Q: What is the target?

A: It is a HEAT repeat domain-containing protein from Chloroflexota, and the sequence may cover just one domain of it.

Q: Where is the site, and what are we starting from?

A: The site is a helical surface of leucines and phenylalanines mixed with polar and charged side chains. The binder is a 64-residue minibinder. Everything said here about binding, structures and outcomes alike, is computed rather than measured.

Q: Then we begin with these sequences.

Target: MLGCAGINGYMPDKRVIEYHLSRLHDRSPAARIKAIRELGLLGDPATLEPLQVIFKNDPDAEVRKAAQDAGRAIFLKQREQSSAS

Starting binder: QNSDESKKEILELIEVVAAAKSPEAREKMRRKLKAVIDLGIFDLSEEEKEELIRKLDEKVKAAQ

Computed backbone of the complex, before any changes:
């Protein structure tokens, strides 16, 4: 019998995260920036490490800035959730 | 100066990491805090970032 535990009727955040993480390797800086901004909106702290790698290593300055901005957004969302308790 | 406020916040976060309820949670939190510091979100010099990352690693090791 198939359980319902793995299906919630919407795309799991993990699949969305993995999609955008794969786009961080796109040859187009604009595509990399778009993926980075999506990760920032999703707010999953698991993506902070990939964003740091982009910030350190990406050849495009606008991509590096986008990674920093997304990391900031994710951190602030985490801080907001912690102070709510 | 603003870097003193940033250092204070990070030191408080290091204590939160060290107080994590399991070694697995602590390591996940350590990696995330390190990434936040390395992303340059705080107004810190490179030397200050290195010092705080060193303190983070020391506190995590001591807690384990």
């Amino acid at each position: 019998m198939l359980g319902c535990a793995g299906i919630n009727g919407y795309m799991p955040d993990k699949r969305v995260i993995e999609y955008h993480l794969s786009r961080l390797h796109d040859r187009s800086p604009a595509a990399r920036i778009k993926a980075i901004r999506e990760l920032g909106l999703l707010g999953d702290p698991a993506t902070l490490e990939p964003l740091q790698v982009i910030f350190k290593n990406d050849p495009d300055a606008e991509v590096r800035k986008a990674a920093q901005d997304a990391g900031r957004a994710i951190f602030l969302k985490q801080r907001e959730q912690s102070s709510a308790s | 100066q603003n870097s003193d406020e940033s250092k204070k916040e990070i030191l408080e976060l290091i204590e939160v990491v060290a107080a994590a309820k399991s070694p697995e949670a602590r390591e996940k939190m350590r990696r995330k805090l390190k990434a936040v510091i390395d992303l340059g979100i705080f107004d810190l010099s490179e030397e200050e970032k290195e010092e705080l990352i060193r303190k983070l690693d020391e506190k995590v090791k001591a807690a384990q």

How do they meet?

A: The binder's second helix lies across the target's Pro45, Leu48, Glu49, Gln52 and Phe55. Its first helix and the loop after the second both reach the target's Phe75. Each design mutates the binder and is compared with the baseline, the best design so far.

Q: What comes of glutamate 12 to aspartate, with alanine 25, aspartate 38 and phenylalanine 42 each to glutamate?

A: Predicted affinity falls sharply, and no reliable pose emerges. Binder positions 12 and 25 have no lasting contacts, while Asp38 rests on the target's Gln52 and Phe42 on its Phe75. Putting a charge beside that aromatic ring is a plausible cause, though it is not isolated.

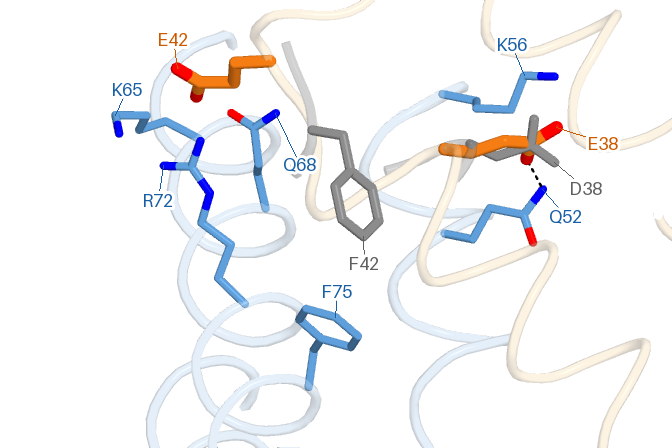
Aspartate 38 and phenylalanine 42 to glutamate near target Gln52 and Phe75, with old side chains gray, new ones orange and target residues blue. Each close-up shows one of several predicted models, with close polar atoms joined by dashes; a bond that most other predictions lack is treated as absent in the text.

Q: And leucine 13 to methionine, arginine 31 to glutamate, leucine 39 to histidine and isoleucine 41 to serine?

A: This design scores far below the baseline and has no dependable placement. The binder's Arg31 normally forms a salt bridge with the target's Glu49, which a glutamate would probably repel. Binder residues 39 and 41 also turn polar where they cover the target's Phe55 and Phe75.

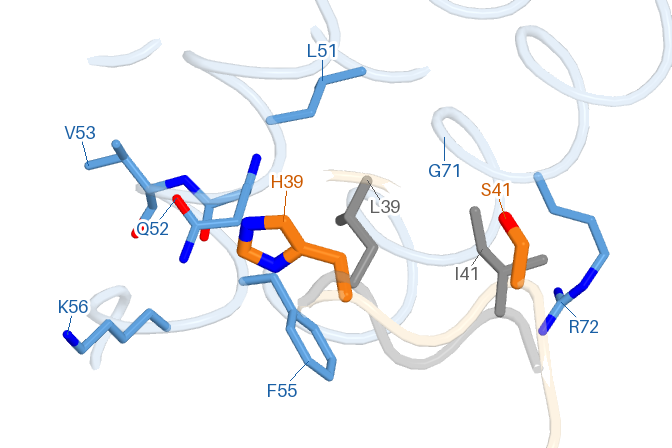
Leucine 39 to histidine and isoleucine 41 to serine, overlaid on the earlier pose near target Gln52, Phe55 and Arg72.

Q: What about lysine 32 to glutamine with isoleucine 41 to alanine?

A: It is predicted to bind much more weakly. In the baseline, the binder's Lys32 leans on the target's Pro45, and Ile41 on its Gly71, Arg72 and Phe75. Alanine offers less surface, but without a trustworthy pose the cause stays open.

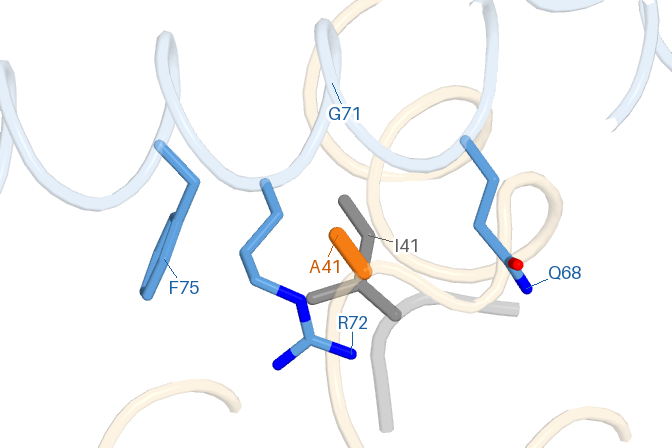
Isoleucine 41 to alanine beside target Gly71, Arg72 and Phe75.

Q: Take arginine 31 to methionine, aspartate 38 to serine, leucine 39 to valine and phenylalanine 42 to glutamine.

A: These are predicted to impair binding severely, leaving the pose uncertain. Methionine cannot form the salt bridge to the target's Glu49, valine may fall short of its Phe55, and glutamine is a polar partner for its Phe75.

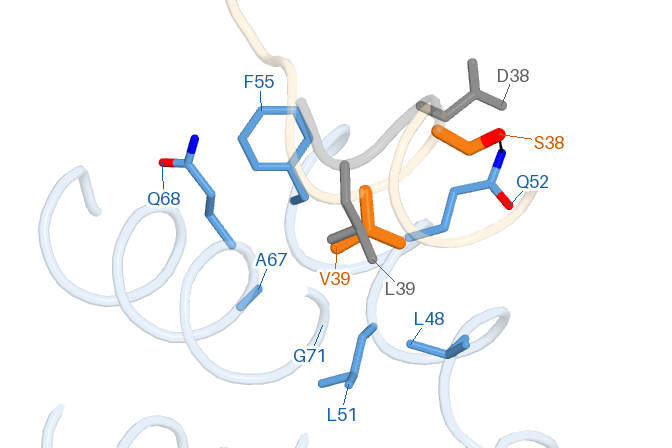
Leucine 39 to valine and aspartate 38 to serine near target Gln52 and Phe55.

Q: How does isoleucine 41 to serine fare with phenylalanine 42 to valine?

A: Predicted binding is far worse, with no convincing complex. Both binder loop residues touch the target's Phe75 in the baseline, and shrinking them together may leave that ring poorly covered.

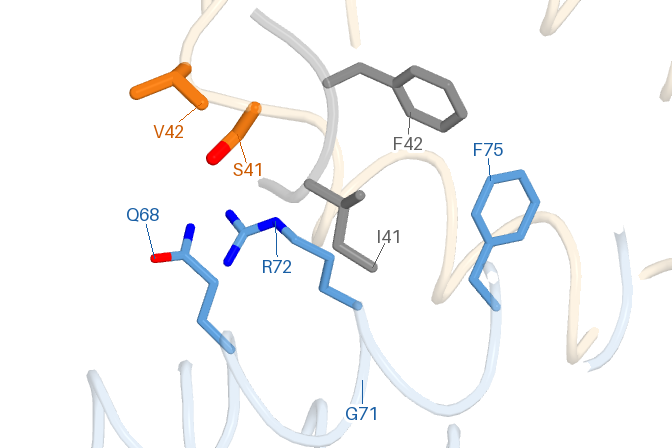
Isoleucine 41 to serine and phenylalanine 42 to valine, superimposed on the earlier pose by target Arg72 and Phe75.

Q: And leucine 13 to isoleucine, arginine 31 to histidine, leucine 39 to valine and glycine 40 to leucine?

A: The design scores well below the baseline and finds no settled position. The binder's Gly40 makes a backbone hydrogen bond to the target's Gln68, and leucine may not tolerate the same loop geometry. Losing the arginine or shortening residue 39 could matter as much.

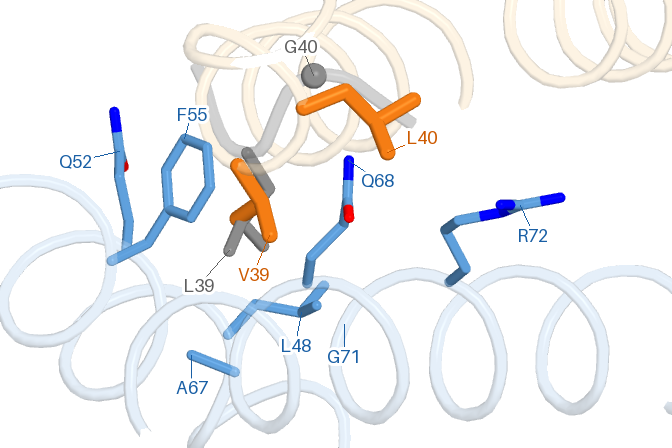
Leucine 39 to valine and glycine 40 to leucine near target Phe55 and Gln68.

Q: What about glutamate 9 to leucine, lysine 32 to glutamine, aspartate 38 to leucine and leucine 39 to methionine?

A: This design is predicted to bind more tightly and becomes the baseline. The binder's Met39 keeps the leucine's contacts with the target's Gln52, Phe55 and Gln68, and adds Leu48, Leu51 and Gly71. Its long, flexible side chain seems to fill this mostly nonpolar pocket better.

Binder Gln32 touches the target's Leu48 as well as Pro45, and Leu38 stays on its Gln52. Binder Leu9 gives up a salt bridge to the target's Arg79, only grazing it and Phe75. The credit belongs to the set.

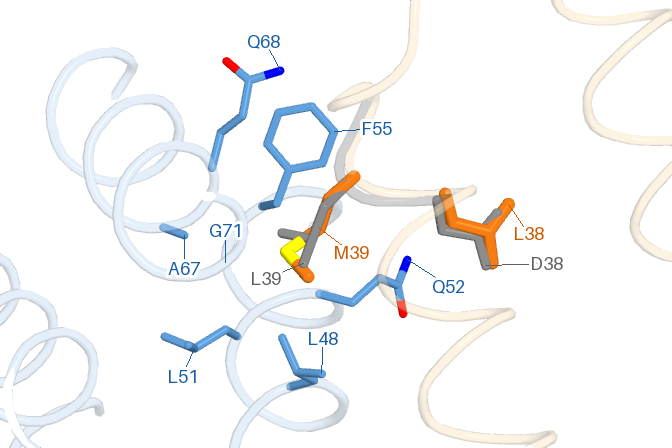
Leucine 39 to methionine and aspartate 38 to leucine among target Leu48, Leu51, Gln52 and Phe55.

Q: On that baseline, what do isoleucine 41 to alanine and aspartate 43 to proline do?

A: Predicted affinity drops steeply. Binder Ile41 lies against the target's Gly71 and Arg72. Alanine loses Gly71 but keeps Arg72 and adds a backbone hydrogen bond to it. Binder residue 43 makes no stable contact either way, so the contacts hardly explain so large a fall.

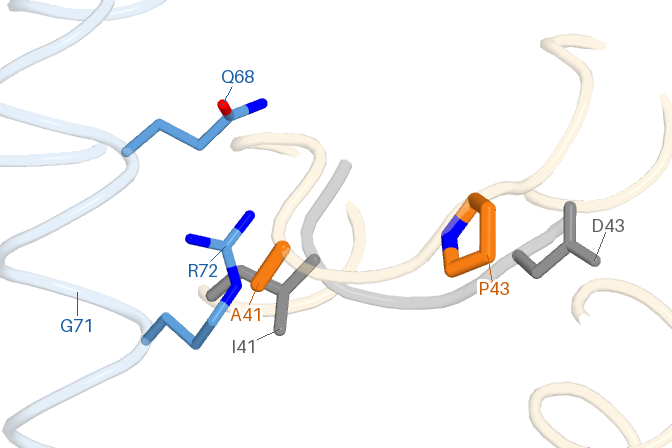
Isoleucine 41 to alanine and aspartate 43 to proline near target Gly71 and Arg72.

Q: And leucine 9 to isoleucine with isoleucine 41 to leucine?

A: The pair is predicted to bind much worse. Binder residue 9 loses its light touch on the target's Phe75, and residue 41 shifts from the target's Gly71 toward Gln68 while keeping Arg72. These side chains are isomers, so shape may be the issue.

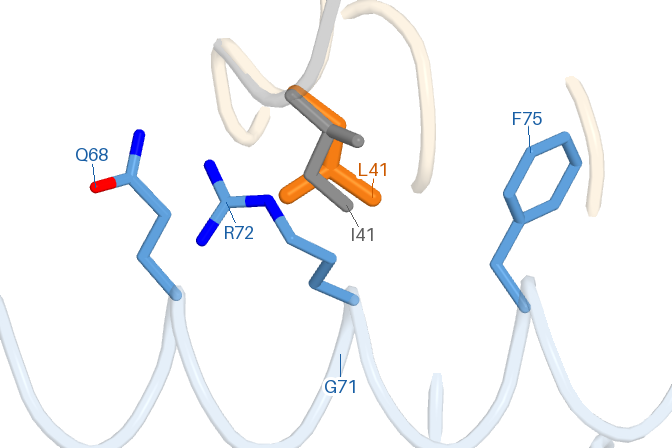
Isoleucine 41 to leucine beside target Gln68, Gly71 and Arg72.

Q: What follows from leucine 38 to valine and methionine 39 to glutamine?

A: Binding is predicted to be far weaker, and the pose is unreliable. Glutamine is about as long as methionine, but its amide probably suits the target's Leu48, Leu51 and Phe55 poorly. Valine, next to the target's Gln52, is also less favorable in a helix than leucine.

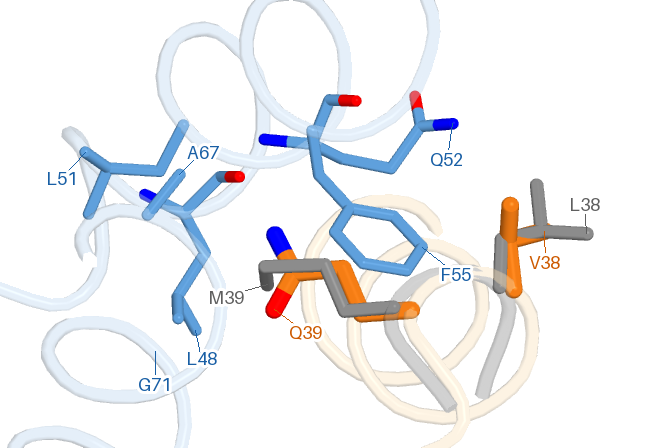
Methionine 39 to glutamine and leucine 38 to valine, placed on the earlier pose near target Leu48, Gln52 and Phe55.

Q: Consider aspartate 4 to alanine, isoleucine 41 to alanine and phenylalanine 42 to leucine.

A: This scores far below the baseline. Binder residue 4 stays off the interface, Leu42 still meets the target's Phe75, and Ala41 keeps only its Arg72. Elsewhere, binder Gln32 and Met39 lose the target's Leu48, and Met39 loses Gly71, suggesting that the second helix sits less snugly.

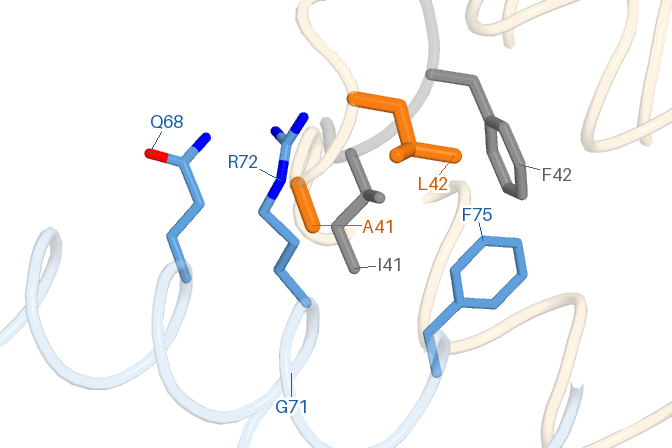
Isoleucine 41 to alanine and phenylalanine 42 to leucine near target Arg72 and Phe75.

Q: What if both arginine 31 and glutamine 32 go to valine?

A: Predicted affinity falls a long way, with no credible pose. Valine cannot replace the binder's salt bridge to the target's Glu49 and may not span its Pro45 and Leu48. Adjacent beta-branched residues could also destabilize the helix.

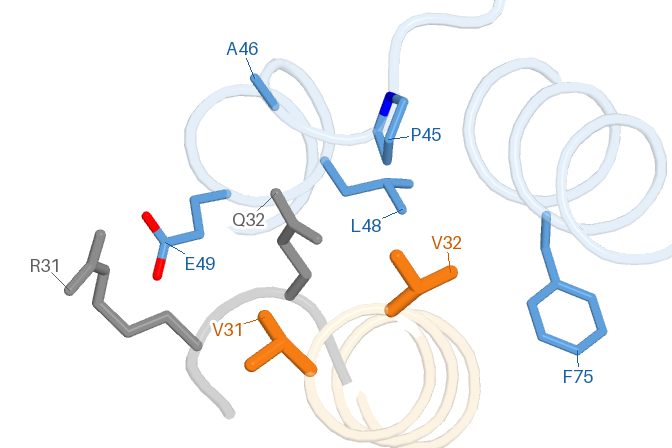
Arginine 31 and glutamine 32 to valine near target Pro45, Leu48 and Glu49.

Q: And isoleucine 41 to alanine, aspartate 43 to proline and the binder's glutamate 48 to aspartate?

A: They are predicted to impair binding greatly. Binder Ala41 again trades the target's Gly71 for a backbone hydrogen bond to Arg72, and the other mutated residues make no lasting contact. Binder Leu13 gains the target's Arg79 while Ala35 loses its Gln52. The third-helix mutation does not rescue the loop pair.

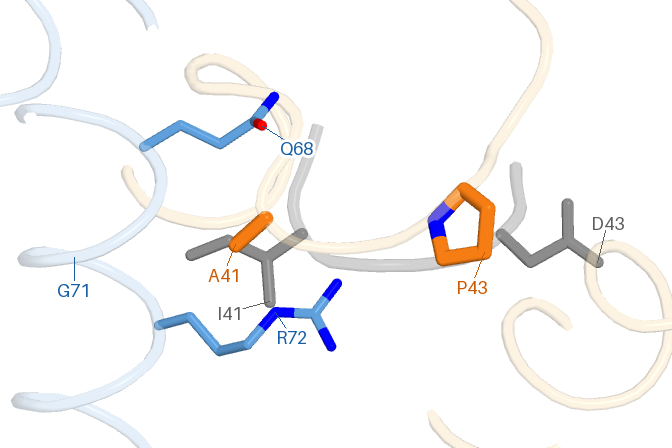
Isoleucine 41 to alanine and aspartate 43 to proline beside target Gln68, Gly71 and Arg72.

Q: How about leucine 13 to alanine, isoleucine 41 to alanine and phenylalanine 42 to leucine?

A: This combination is predicted to bind better and is the new baseline. Binder Ala13 and Leu42 still touch the target's Phe75, and Leu9 and Leu33 now pack against it too. Binder Ala41 makes its backbone hydrogen bond to the target's Arg72, and Glu12 gains a salt bridge to its Arg79, although Gln32 loses its Leu48.

The same loop mutations fare badly alongside aspartate 4 to alanine, with Leu13 in place. That suggests the smaller residue 13 lets the binder settle around the target's Phe75, though it is never tested alone.

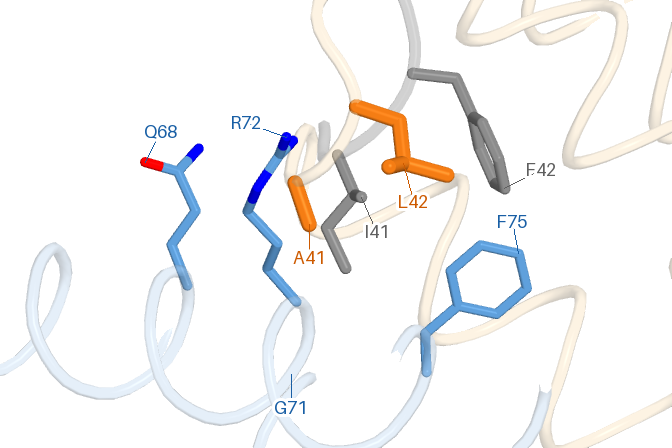
Isoleucine 41 to alanine and phenylalanine 42 to leucine by target Gly71, Arg72 and Phe75.

Q: What do aspartate 43 to proline and aspartate 57 to asparagine do?

A: Predicted affinity rises, and both mutations carry forward. Binder Pro43 now brushes the target's Arg72, while residue 57, in the third helix, stays away from the target. The contacts explain little. Proline might stiffen the loop, but it also appears in much weaker designs, so any benefit would depend on context.

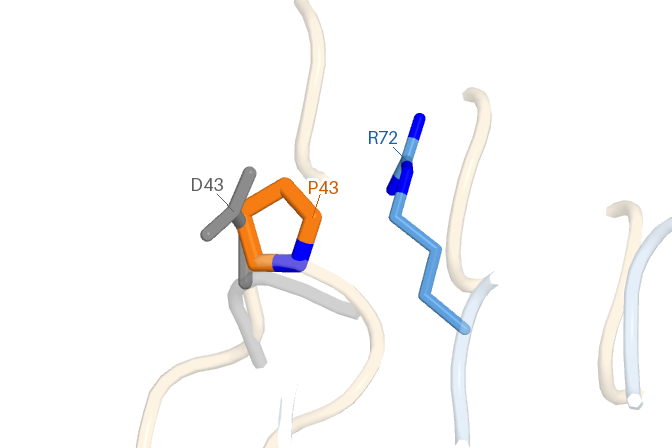
Aspartate 43 to proline near target Arg72.

Q: And alanine 13 to phenylalanine, arginine 31 to lysine and leucine 42 to serine?

A: The design is predicted to bind far more weakly. Binder Phe13 reaches the target's Gln78 and Arg79 as well as Phe75. However, Lys31 touches the target's Glu49 without the salt bridge, and Ser42 lets go of its Phe75. Those losses, or crowding at position 13, may outweigh the added contact.

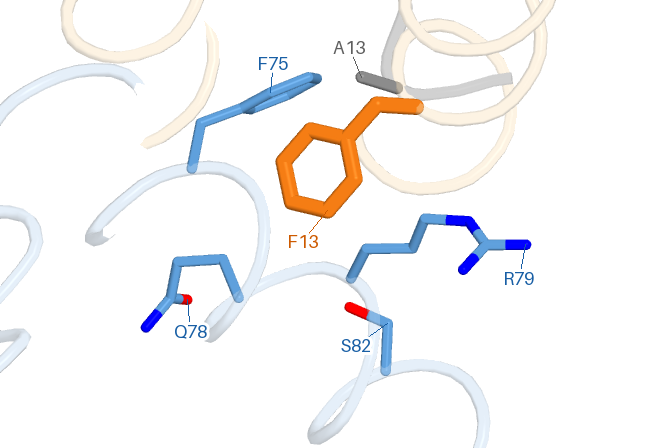
Alanine 13 to phenylalanine beside target Phe75, Gln78 and Arg79.

Q: Which design is best overall?

A: The one that adds Pro43 and Asn57, and also carries Leu9, Ala13, Gln32, Leu38, Met39, Ala41 and Leu42. It is predicted to bind far better than the start, with a confidently modelled interface.

Its sequence is: QNSDESKKLILEAIEVVAAAKSPEAREKMRRQLKAVILMGALPLSEEEKEELIRKLNEKVKAAQ

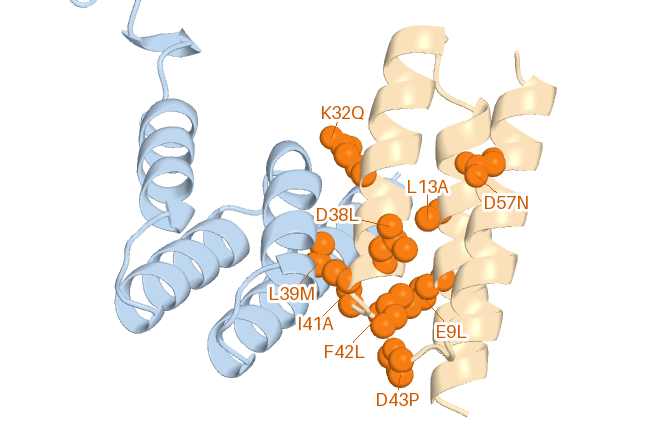
The whole final complex, with the target pale blue, the binder pale orange and side chains that differ from the start as orange spheres.

Q: What does this target want from a binder?

A: The predictions favor a close nonpolar surround for the target's Phe75, supplied by binder Leu9, Ile10, Ala13, Leu33, Val36 and Leu42. They favor a long hydrophobic side chain at binder position 39, here methionine, reaching the target's Leu48, Leu51 and Phe55, with Ala35 and Leu38 against its Gln52.

For polar contacts, they favor binder Arg31 paired with the target's Glu49, and Gln32 hydrogen-bonded to the backbone of its Pro45. The binder's backbone at Met39 and Gly40 bonds to the target's Gln68, and at Ala41 to its Arg72.

They disfavor replacing Arg31, putting polar residues or valine at binder positions 39 and 42, and shrinking residue 41 while Leu13 remains. Since every design changes several residues, these preferences are inferred from combinations.